Side-chain changes in an antibody Fv against a YlxR domain-containing protein

The target is a YlxR domain-containing protein from Actinomycetes.

Target sequence: MSGRTHARACPERTCVGCRERAAKSELLRIVADGDACVPDPRGTLPGRGAYVHPASVCLDLAVRRRAFPRAFKAKGPFDPAAVQRFVERVTP

Starting Fv, numbered sequentially along each chain: VH: EVQLVQSGAEVKKPGSSVKVSCKASGYTFTSYPISWVRQAPGQGLEWMGVINPKNGKTNYAQKFQGRVTITADESTSTAYMELSSLRSEDTAVYYCARNRVPNLNQFDYWGQGTLVTVSS VL: NFMLTQPHSVSESPGKTVTISCTRSSGSSGIRVVQWYQQRPGSAPTTVIYENNKRPSGVPDRFSGSIDSSSNSASLTISGLKTEDEADYYCQSRDFLEVVWVFGGGTKLTVL

Computed backbone of the complex, before any changes:
Amino acid sequence: MSGRTHARACPERTCVGCRERAAKSELLRIVADGDACVPDPRGTLPGRGAYVHPASVCLDLAVRRRAFPRAFKAKGPFDPAAVQRFVERVTP
Amino acid sequence: EVQLVQSGAEVKKPGSSVKVSCKASGYTFTSYPISWVRQAPGQGLEWMGVINPKNGKTNYAQKFQGRVTITADESTSTAYMELSSLRSEDTAVYYCARNRVPNLNQFDYWGQGTLVTVSS
Amino acid sequence: NFMLTQPHSVSESPGKTVTISCTRSSGSSGIRVVQWYQQRPGSAPTTVIYENNKRPSGVPDRFSGSIDSSSNSASLTISGLKTEDEADYYCQSRDFLEVVWVFGGGTKLTVL
């Protein structure tokens, strides 16, 4: 088995804010809904997803770096307010 | 090096309150939340609550809601946990632990523990 | 909230391999990101596995972790058991929708 604790590879994604790889289960999935970002904590919503650590530092980086239009392959800025409120609610 | 140093053991009577301190060093205090976790004799670990020292925001386990108050003093890099209306079943070792950022999943550093004995 | 269930105790001989299970109760989410802590008598817990399968610096590579989504469980595997591995082991996970952290009930490992 591999040197990573001899476990099978876990699904990983890159946090679009800090650009670090992490287990998919550690990250908040975000999808587009019109011109807004929508949090998808259960991973059930359709569409292209972007993944971000559920922390304001990573979300702010993603917005600053314009990561959401790139991840969704769509034009224009996406309003992050709903995701910002979600992250604030689920972090102390 | 990161350290969390807690106040000493306490002996309390039922109905009273206890306040345990946790002094942090070796890192930027306001950058990491602090959780409190207890362990009754011979029993498992039980999460009690968390504070974000930067803004004072807290969340408590339902079991302790209304009895626990967690505070932080940035000027002394010290977190506090106060448990009120003590009962004999509150006899436990109380730990402070730092939540790792950014995803807060792990408790990466622990204090040495504070034994609180509630005797009638 | 959810519960994490561990066996109360496990035992095995030096040099052998032991696996400790951690099963999440039913709910809206499956087993997610799991940590494992070792606690020796009289001491605070210390991390042996974080984020399912990662080892902190200084933890021997004979400690490994895994997730099995089909059984909604995590496992800590310790190979090449040594007498110094005798301790209590706790799994832990988080429910960030409720902003809570949950520990398993703990497993006493005896090395005979």
């Amino acid at each position: 088995m591999s040197g990573r604790t001899h476990a099978r590879a876990c699904p990983e994604r890159t946090c679009v804010g800090c650009r670090e790889r992490a287990a998919k289960s550690e990250l908040l999935r975000i999808v587009a809904d019109g011109d807004a970002c929508v949090p998808d904590p259960r991973g059930t919503l359709p569409g292209r997803g972007a993944y971000v650590h559920p922390a304001s530092v990573c979300l702010d980086l993603a917005v600053r770096r314009r990561a959401f239009p790139r991840a969704f392959k769509a034009k224009g800025p996406f309003d992050p307010a709903a995701v910002q409120r979600f992250v604030e609610r689920v972090t102390p | 090096e990161v350290q969390l140093v807690q106040s000493g053991a306490e002996v309390k009577k039922p109905g009273s309150s206890v306040k345990v301190s946790c002094k942090a060093s070796g890192y930027t205090f306001t950058s990491y939340p602090i959780s409190w976790v207890r362990q009754a004799p011979g029993q498992g670990l039980e999460w009690m609550g968390v504070i974000n020292p930067k803004n004072g925001k807290t969340n408590y386990a339902q079991k302790f809601q209304g009895r626990v108050t967690i505070t932080a003093d940035e000027s002394t890099s010290t977190a506090y946990m106060e448990l009120s209306s003590l009962r004999s079943e509150d006899t436990a070792v109380y730990y402070c632990a730092r939540n790792r950022v950014p995803n807060l999943n792990q408790f990466d550093y622990w204090g040495q523990g504070t034994l609180v004995t509630v005797s009638s | 909230n959810f519960m994490l269930t561990q066996p109360h105790s496990v035992s095995e001989s030096p040099g052998k391999t032991v696996t400790i299970s951690c099963t999440r109760s039913s709910g809206s989410s499956g087993i997610r990101v799991v940590q494992w802590y070792q606690q020796r008598p009289g001491s605070a817990p210390t991390t042996v596995i974080y984020e399912n399968n990662k080892r902190p610096s200084g933890v021997p590579d004979r400690f490994s972790g895994s997730i099995d989504s089909s059984s909604n469980s995590a496992s800590l595997t310790i190979s090449g058991l040594k007498t110094e591995d005798e301790a209590d082991y706790y799994c832990q996970s988080r429910d960030f929708l409720e902003v809570v952290w949950v520990f398993g009930g703990g497993t006493k490992l005896t090395v005979l």

All structures and outcomes here are computed predictions, and none has been checked by experiment.

1. VL V33, in CDR-L1, rests against target S25 and E26. What does V33Y do? Result: Predicted affinity falls, and the starting Fv remains the working design. The variant cannot be placed reliably on the target, so its contacts are unknown. Tyrosine may be too large for the space that valine occupies.

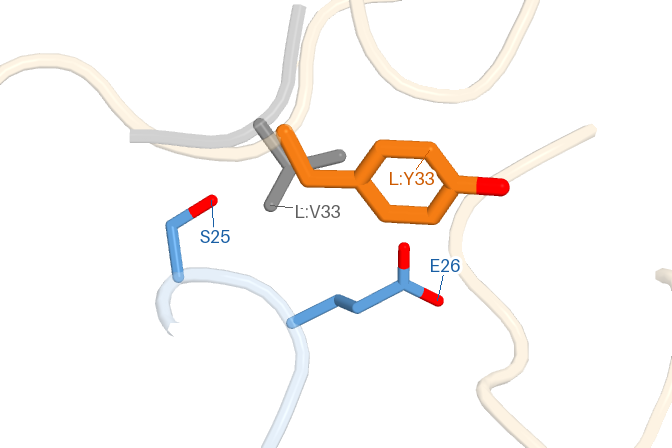
VL V33Y with target S25 and E26, showing the old side chain in gray, the new one in orange and the target residues in blue. Here and below, any dashes link polar atoms that lie close in one sampled model; the text goes by what most predictions agree on, which may be fewer bonds.

2. VH N105, in CDR-H3, grazes target E26, while VL I31, in CDR-L1, has no steady contact. How do N105G and I31D fare together? Result: Predicted affinity is much higher, and both changes enter the working design. VH G105 only brushes target E26, as VL D31 does target S25, but the pose shifts. VH K57 gains a hydrogen bond to the backbone of target R89, VH P102 meets target C58, and VL N52 meets target C10. VL E51 no longer sits close to the like charge of target E26. These gains seem to outweigh the lost hydrogen bond from VH N103 to target E26 and the lost packing of VL V33 against target S25. Neither change can be credited alone.

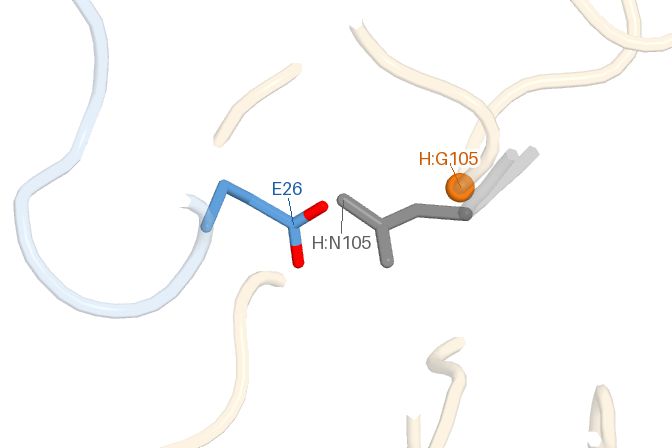
VH N105G beside target E26.

3. VL D31 lies at the edge of contact with target S25. What follows from D31F? Result: The variant ranks lower, so aspartate stays. The ring touches target S25 just as lightly. Elsewhere VL F96 meets target F86, but VH K57 loses its bond to target R89. A large hydrophobic group probably gains little where it finds so little to pack against.

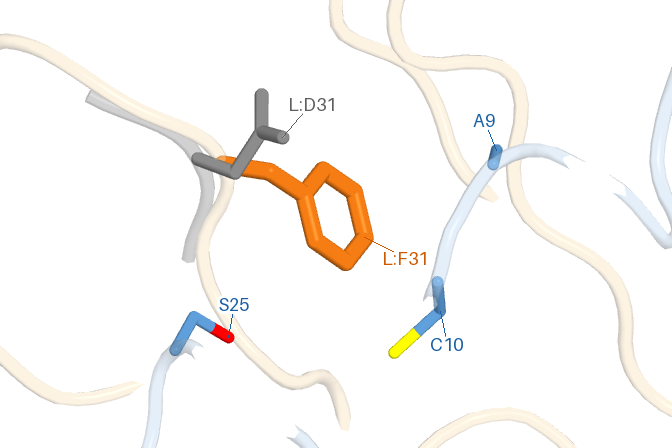
VL D31F with target A9, C10 and S25.

4. VH N103, in CDR-H3, lies against target E26. How does N103K compare? Result: It comes out far behind in the prediction and is dropped. The lysine forms a salt bridge with target E20 and leans on target H53, while VL N52 loses target C10. Leaving target E26 may cost more than the new charge pair returns.

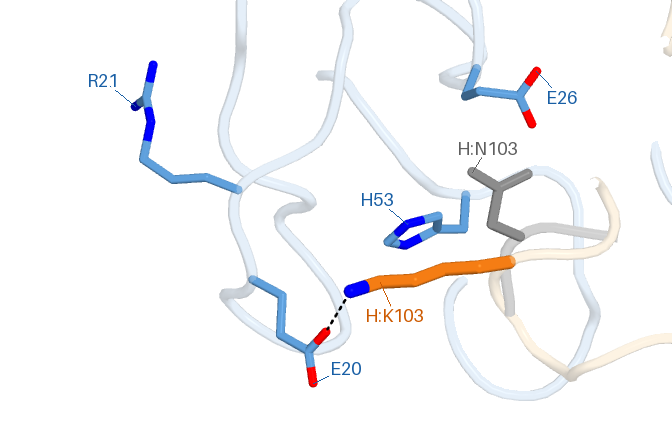
VH N103K with target E20, R21, E26 and H53.

5. VH G105 makes only glancing contact with target E26. What happens with G105R? Result: Predicted affinity falls sharply, and glycine is kept. No dependable pose emerges. Although arginine could in principle pair with the nearby glutamate, the loop may need the small size or backbone freedom of glycine.

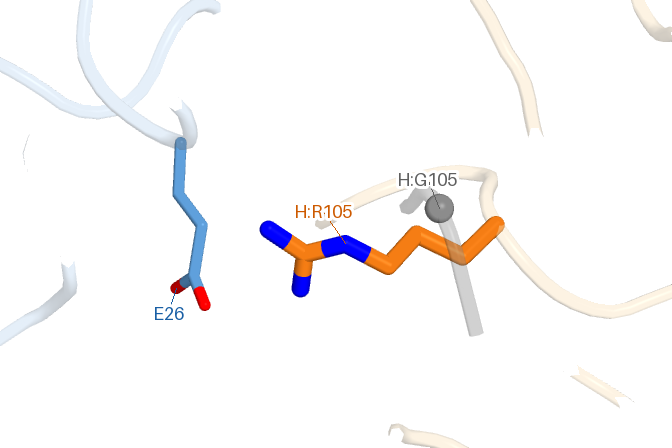
VH G105R beside target E26.

6. VH K57, in CDR-H2, hydrogen-bonds to the backbone of target E88, R89 and T91 and touches target P92. VL E51, in CDR-L2, bonds to the backbone of target A23. What do K57R and E51A do together? Result: The pair ranks lower, and neither is kept. Arginine retains the backbone bonds but packs against target R89 instead of P92, while alanine loses its predecessor's bond and merely skims target E26. VH N103 regains its hydrogen bond to target E26, but VL R94 loses a salt bridge to that residue, and VL N52 leaves target C10. Either change could be responsible.

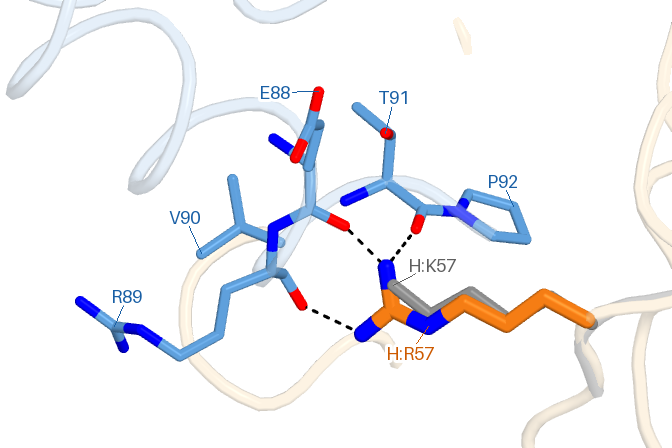
VH K57R with target E88, R89, V90, T91 and P92.

7. VH N103 packs against target E26. What is the effect of N103P? Result: Predicted affinity is much lower, so the working design stands. The modelled complex is too uncertain to supply contacts. Proline removes the side-chain amide and constrains the backbone, and either might disturb CDR-H3.

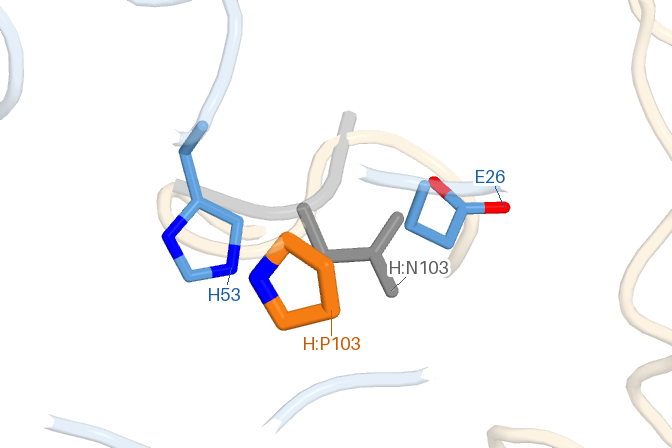
VH N103P with target E26 and H53.

8. VH N52, in CDR-H2, touches target P92 and hydrogen-bonds to its backbone. VL F96, in CDR-L3, sits against target P54 and V90. How does N52I with F96N rank? Result: It ranks far lower and is set aside, with no reliable pose. Losing an aromatic ring from a hydrophobic patch is a plausible cause, but the two changes are not tested separately.

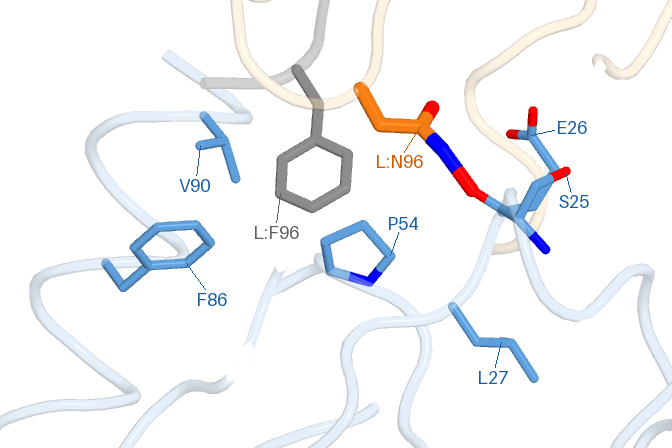
VL F96N with target S25, E26, L27, P54, F86 and V90.

9. With VH N103 resting on target E26, what does N103H bring? Result: Predicted affinity falls steeply, and asparagine stays. The variant has no trustworthy placement, so contacts cannot explain the loss.

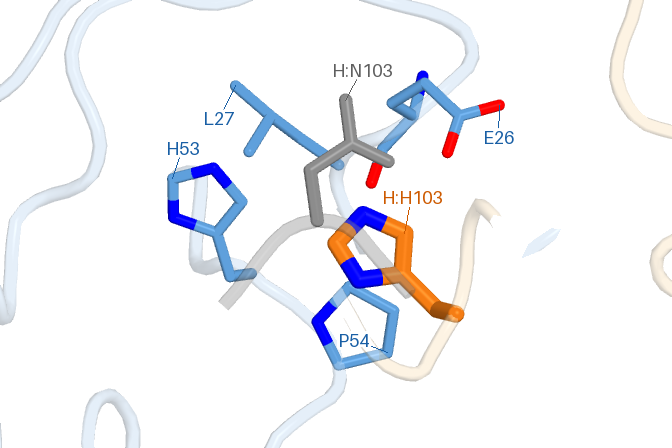
VH N103H laid onto the earlier design's pose, with target E26, L27, H53 and P54.

10. VL D31 just reaches target S25. How does D31R fare? Result: It comes out behind in the prediction and is not kept. Arginine packs against target S25 and hydrogen-bonds to the backbone of target P41, yet VH K57 loses its bond to target R89, as it does with D31F. A bulky residue here may nudge the Fv enough to weaken contacts elsewhere.

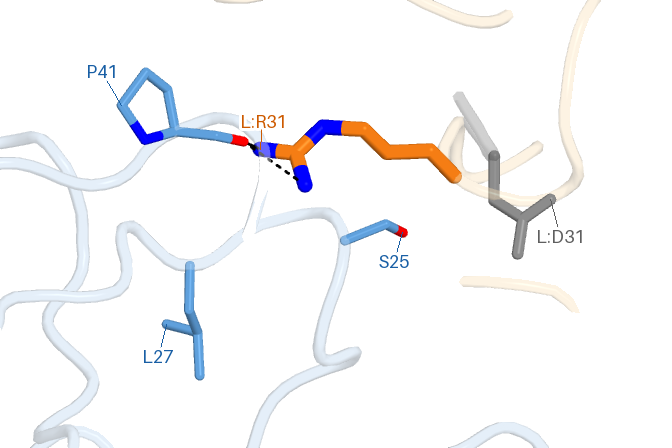
VL D31R with target S25, L27 and P41.

11. In CDR-H3, VH N103 contacts target E26 and VH L104 contacts target T91. What comes of N103Y with L104M? Result: Predicted affinity is about the same, and the working design is unchanged. Tyrosine stays against target E26, methionine lies on target P92, and VL K54 gains a hydrogen bond to the backbone of target R21. Bulk alone therefore seems not to explain the other losses at VH 103, although the methionine could be masking a cost.

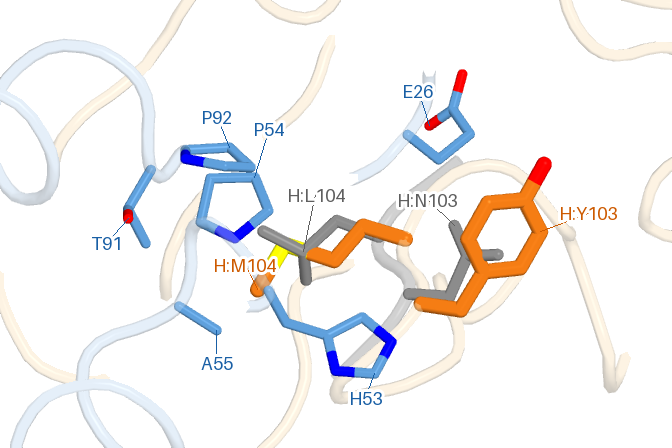
VH N103Y and L104M with target E26, H53, P54, A55, T91 and P92.

12. VH L104 leans on target T91. What does L104K do? Result: The variant ranks lower, and leucine remains. Lysine hydrogen-bonds to the backbone of target P92, while VL F96 gains target L28 and VL V99 gains target P92. However, VH K57 loses target P92, VL N52 loses target C10, and a salt bridge between VL K54 and target E12 breaks. The position probably suits a nonpolar side chain better than a charge.

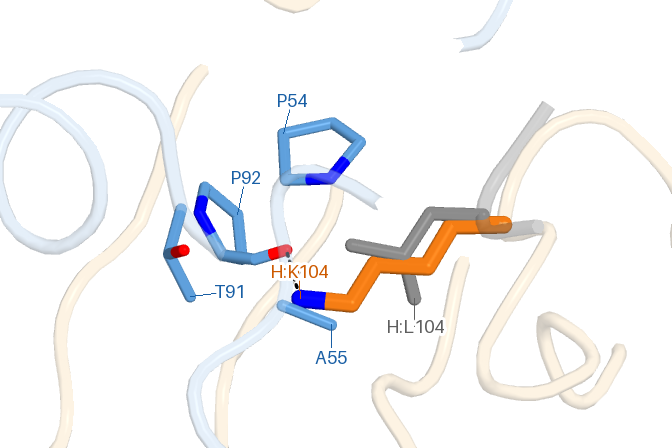
VH L104K with target P54, A55, T91 and P92.

13. VL F96 touches target P54 and V90. How does F96W compare? Result: Predicted affinity rises, and the change joins the working design. Tryptophan keeps both contacts, adds target E26, L28 and F86, and hydrogen-bonds to the backbone of target S25. The pose shifts, bringing VH L104 onto target P92 and parting VL N52 from target C10 and VL K54 from target E12. The larger ring, which also carries a hydrogen-bond donor, likely fills this mostly hydrophobic patch more fully.

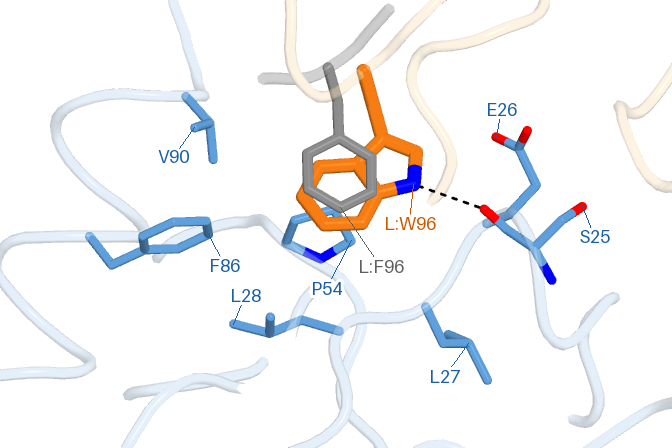
VL F96W with target S25, E26, L27, L28, P54, F86 and V90.

14. VL R32, in CDR-L1, now only brushes target S25. What happens with R32I? Result: It comes out ahead in the prediction and is carried forward. Isoleucine makes no consistent contact with the target, but VH N103 recovers its hydrogen bond to target E26. The benefit appears indirect, perhaps through loop shape or the removal of a charge, and the contacts do not settle the cause.

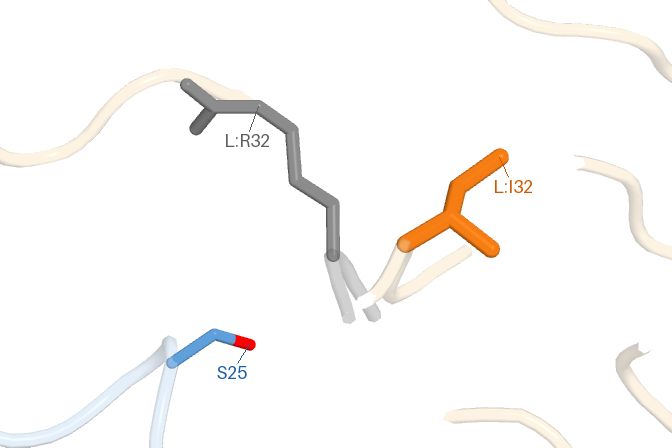
VL R32I beside target S25.

15. VH N52 packs against target P92 and bonds to its backbone. What is the effect of N52L? Result: The variant ranks about level, so asparagine is retained. Leucine keeps the packing without the hydrogen bond, which suggests that the bond is dispensable or that nonpolar contact makes up for it.

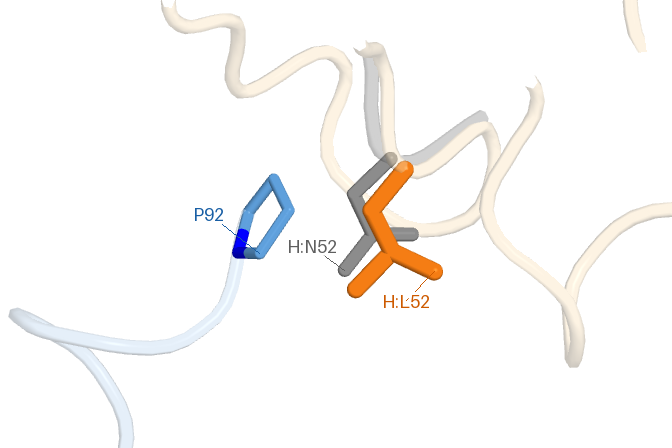
VH N52L beside target P92.

The best design overall carries VH N105G with VL I31D, R32I and F96W. Its predicted affinity is much higher than that of the starting Fv, and its interface is modelled with confidence.

Final sequence: VH: EVQLVQSGAEVKKPGSSVKVSCKASGYTFTSYPISWVRQAPGQGLEWMGVINPKNGKTNYAQKFQGRVTITADESTSTAYMELSSLRSEDTAVYYCARNRVPNLGQFDYWGQGTLVTVSS VL: NFMLTQPHSVSESPGKTVTISCTRSSGSSGDIVVQWYQQRPGSAPTTVIYENNKRPSGVPDRFSGSIDSSSNSASLTISGLKTEDEADYYCQSRDWLEVVWVFGGGTKLTVL

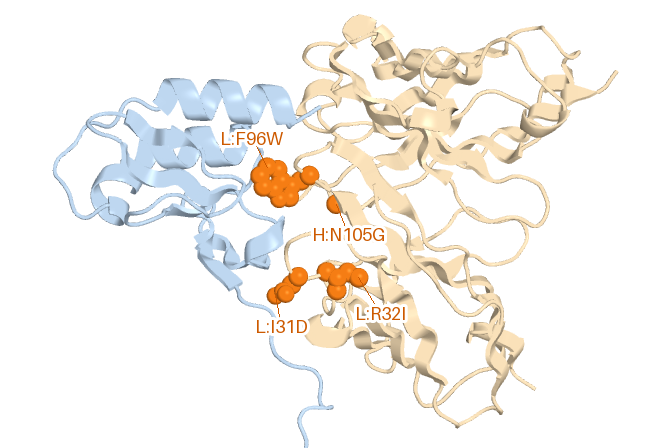
The whole final complex, with the target in pale blue, the binder in pale orange and the side chains that differ from the start as orange spheres.

The predictions favor a binder that covers the target's hydrophobic patch with CDR-L3. Tryptophan is preferred at VL 96, where it spans target L27, L28, P54, F86 and V90 and bonds to the backbone of target S25. Nonpolar VL L97 and V99 extend the cover to target P41 and P92.

They also favor enclosing the target's C-terminal end. VH P33, V50, N52 and L104 surround target P92, while VH K57 bonds to the backbone just before it. Leucine serves about as well as asparagine at VH 52, and VH 104 appears best kept nonpolar. Target E26 provides a polar anchor, taking a salt bridge from VL R94 and a hydrogen bond from VH N103, next to which VH P102 lies on target H53 and C58. Around these contacts, the favored residues are isoleucine at VL 32 and, as a pair, glycine at VH 105 and aspartate at VL 31.

The predictions argue against tyrosine at VL 33, phenylalanine or arginine at VL 31, lysine at VH 104 and, most strongly among single changes, arginine at VH 105 and lysine, proline or histidine at VH 103. An added salt bridge or hydrogen bond does not ensure higher predicted affinity, so each change is best weighed by what it does to the whole interface.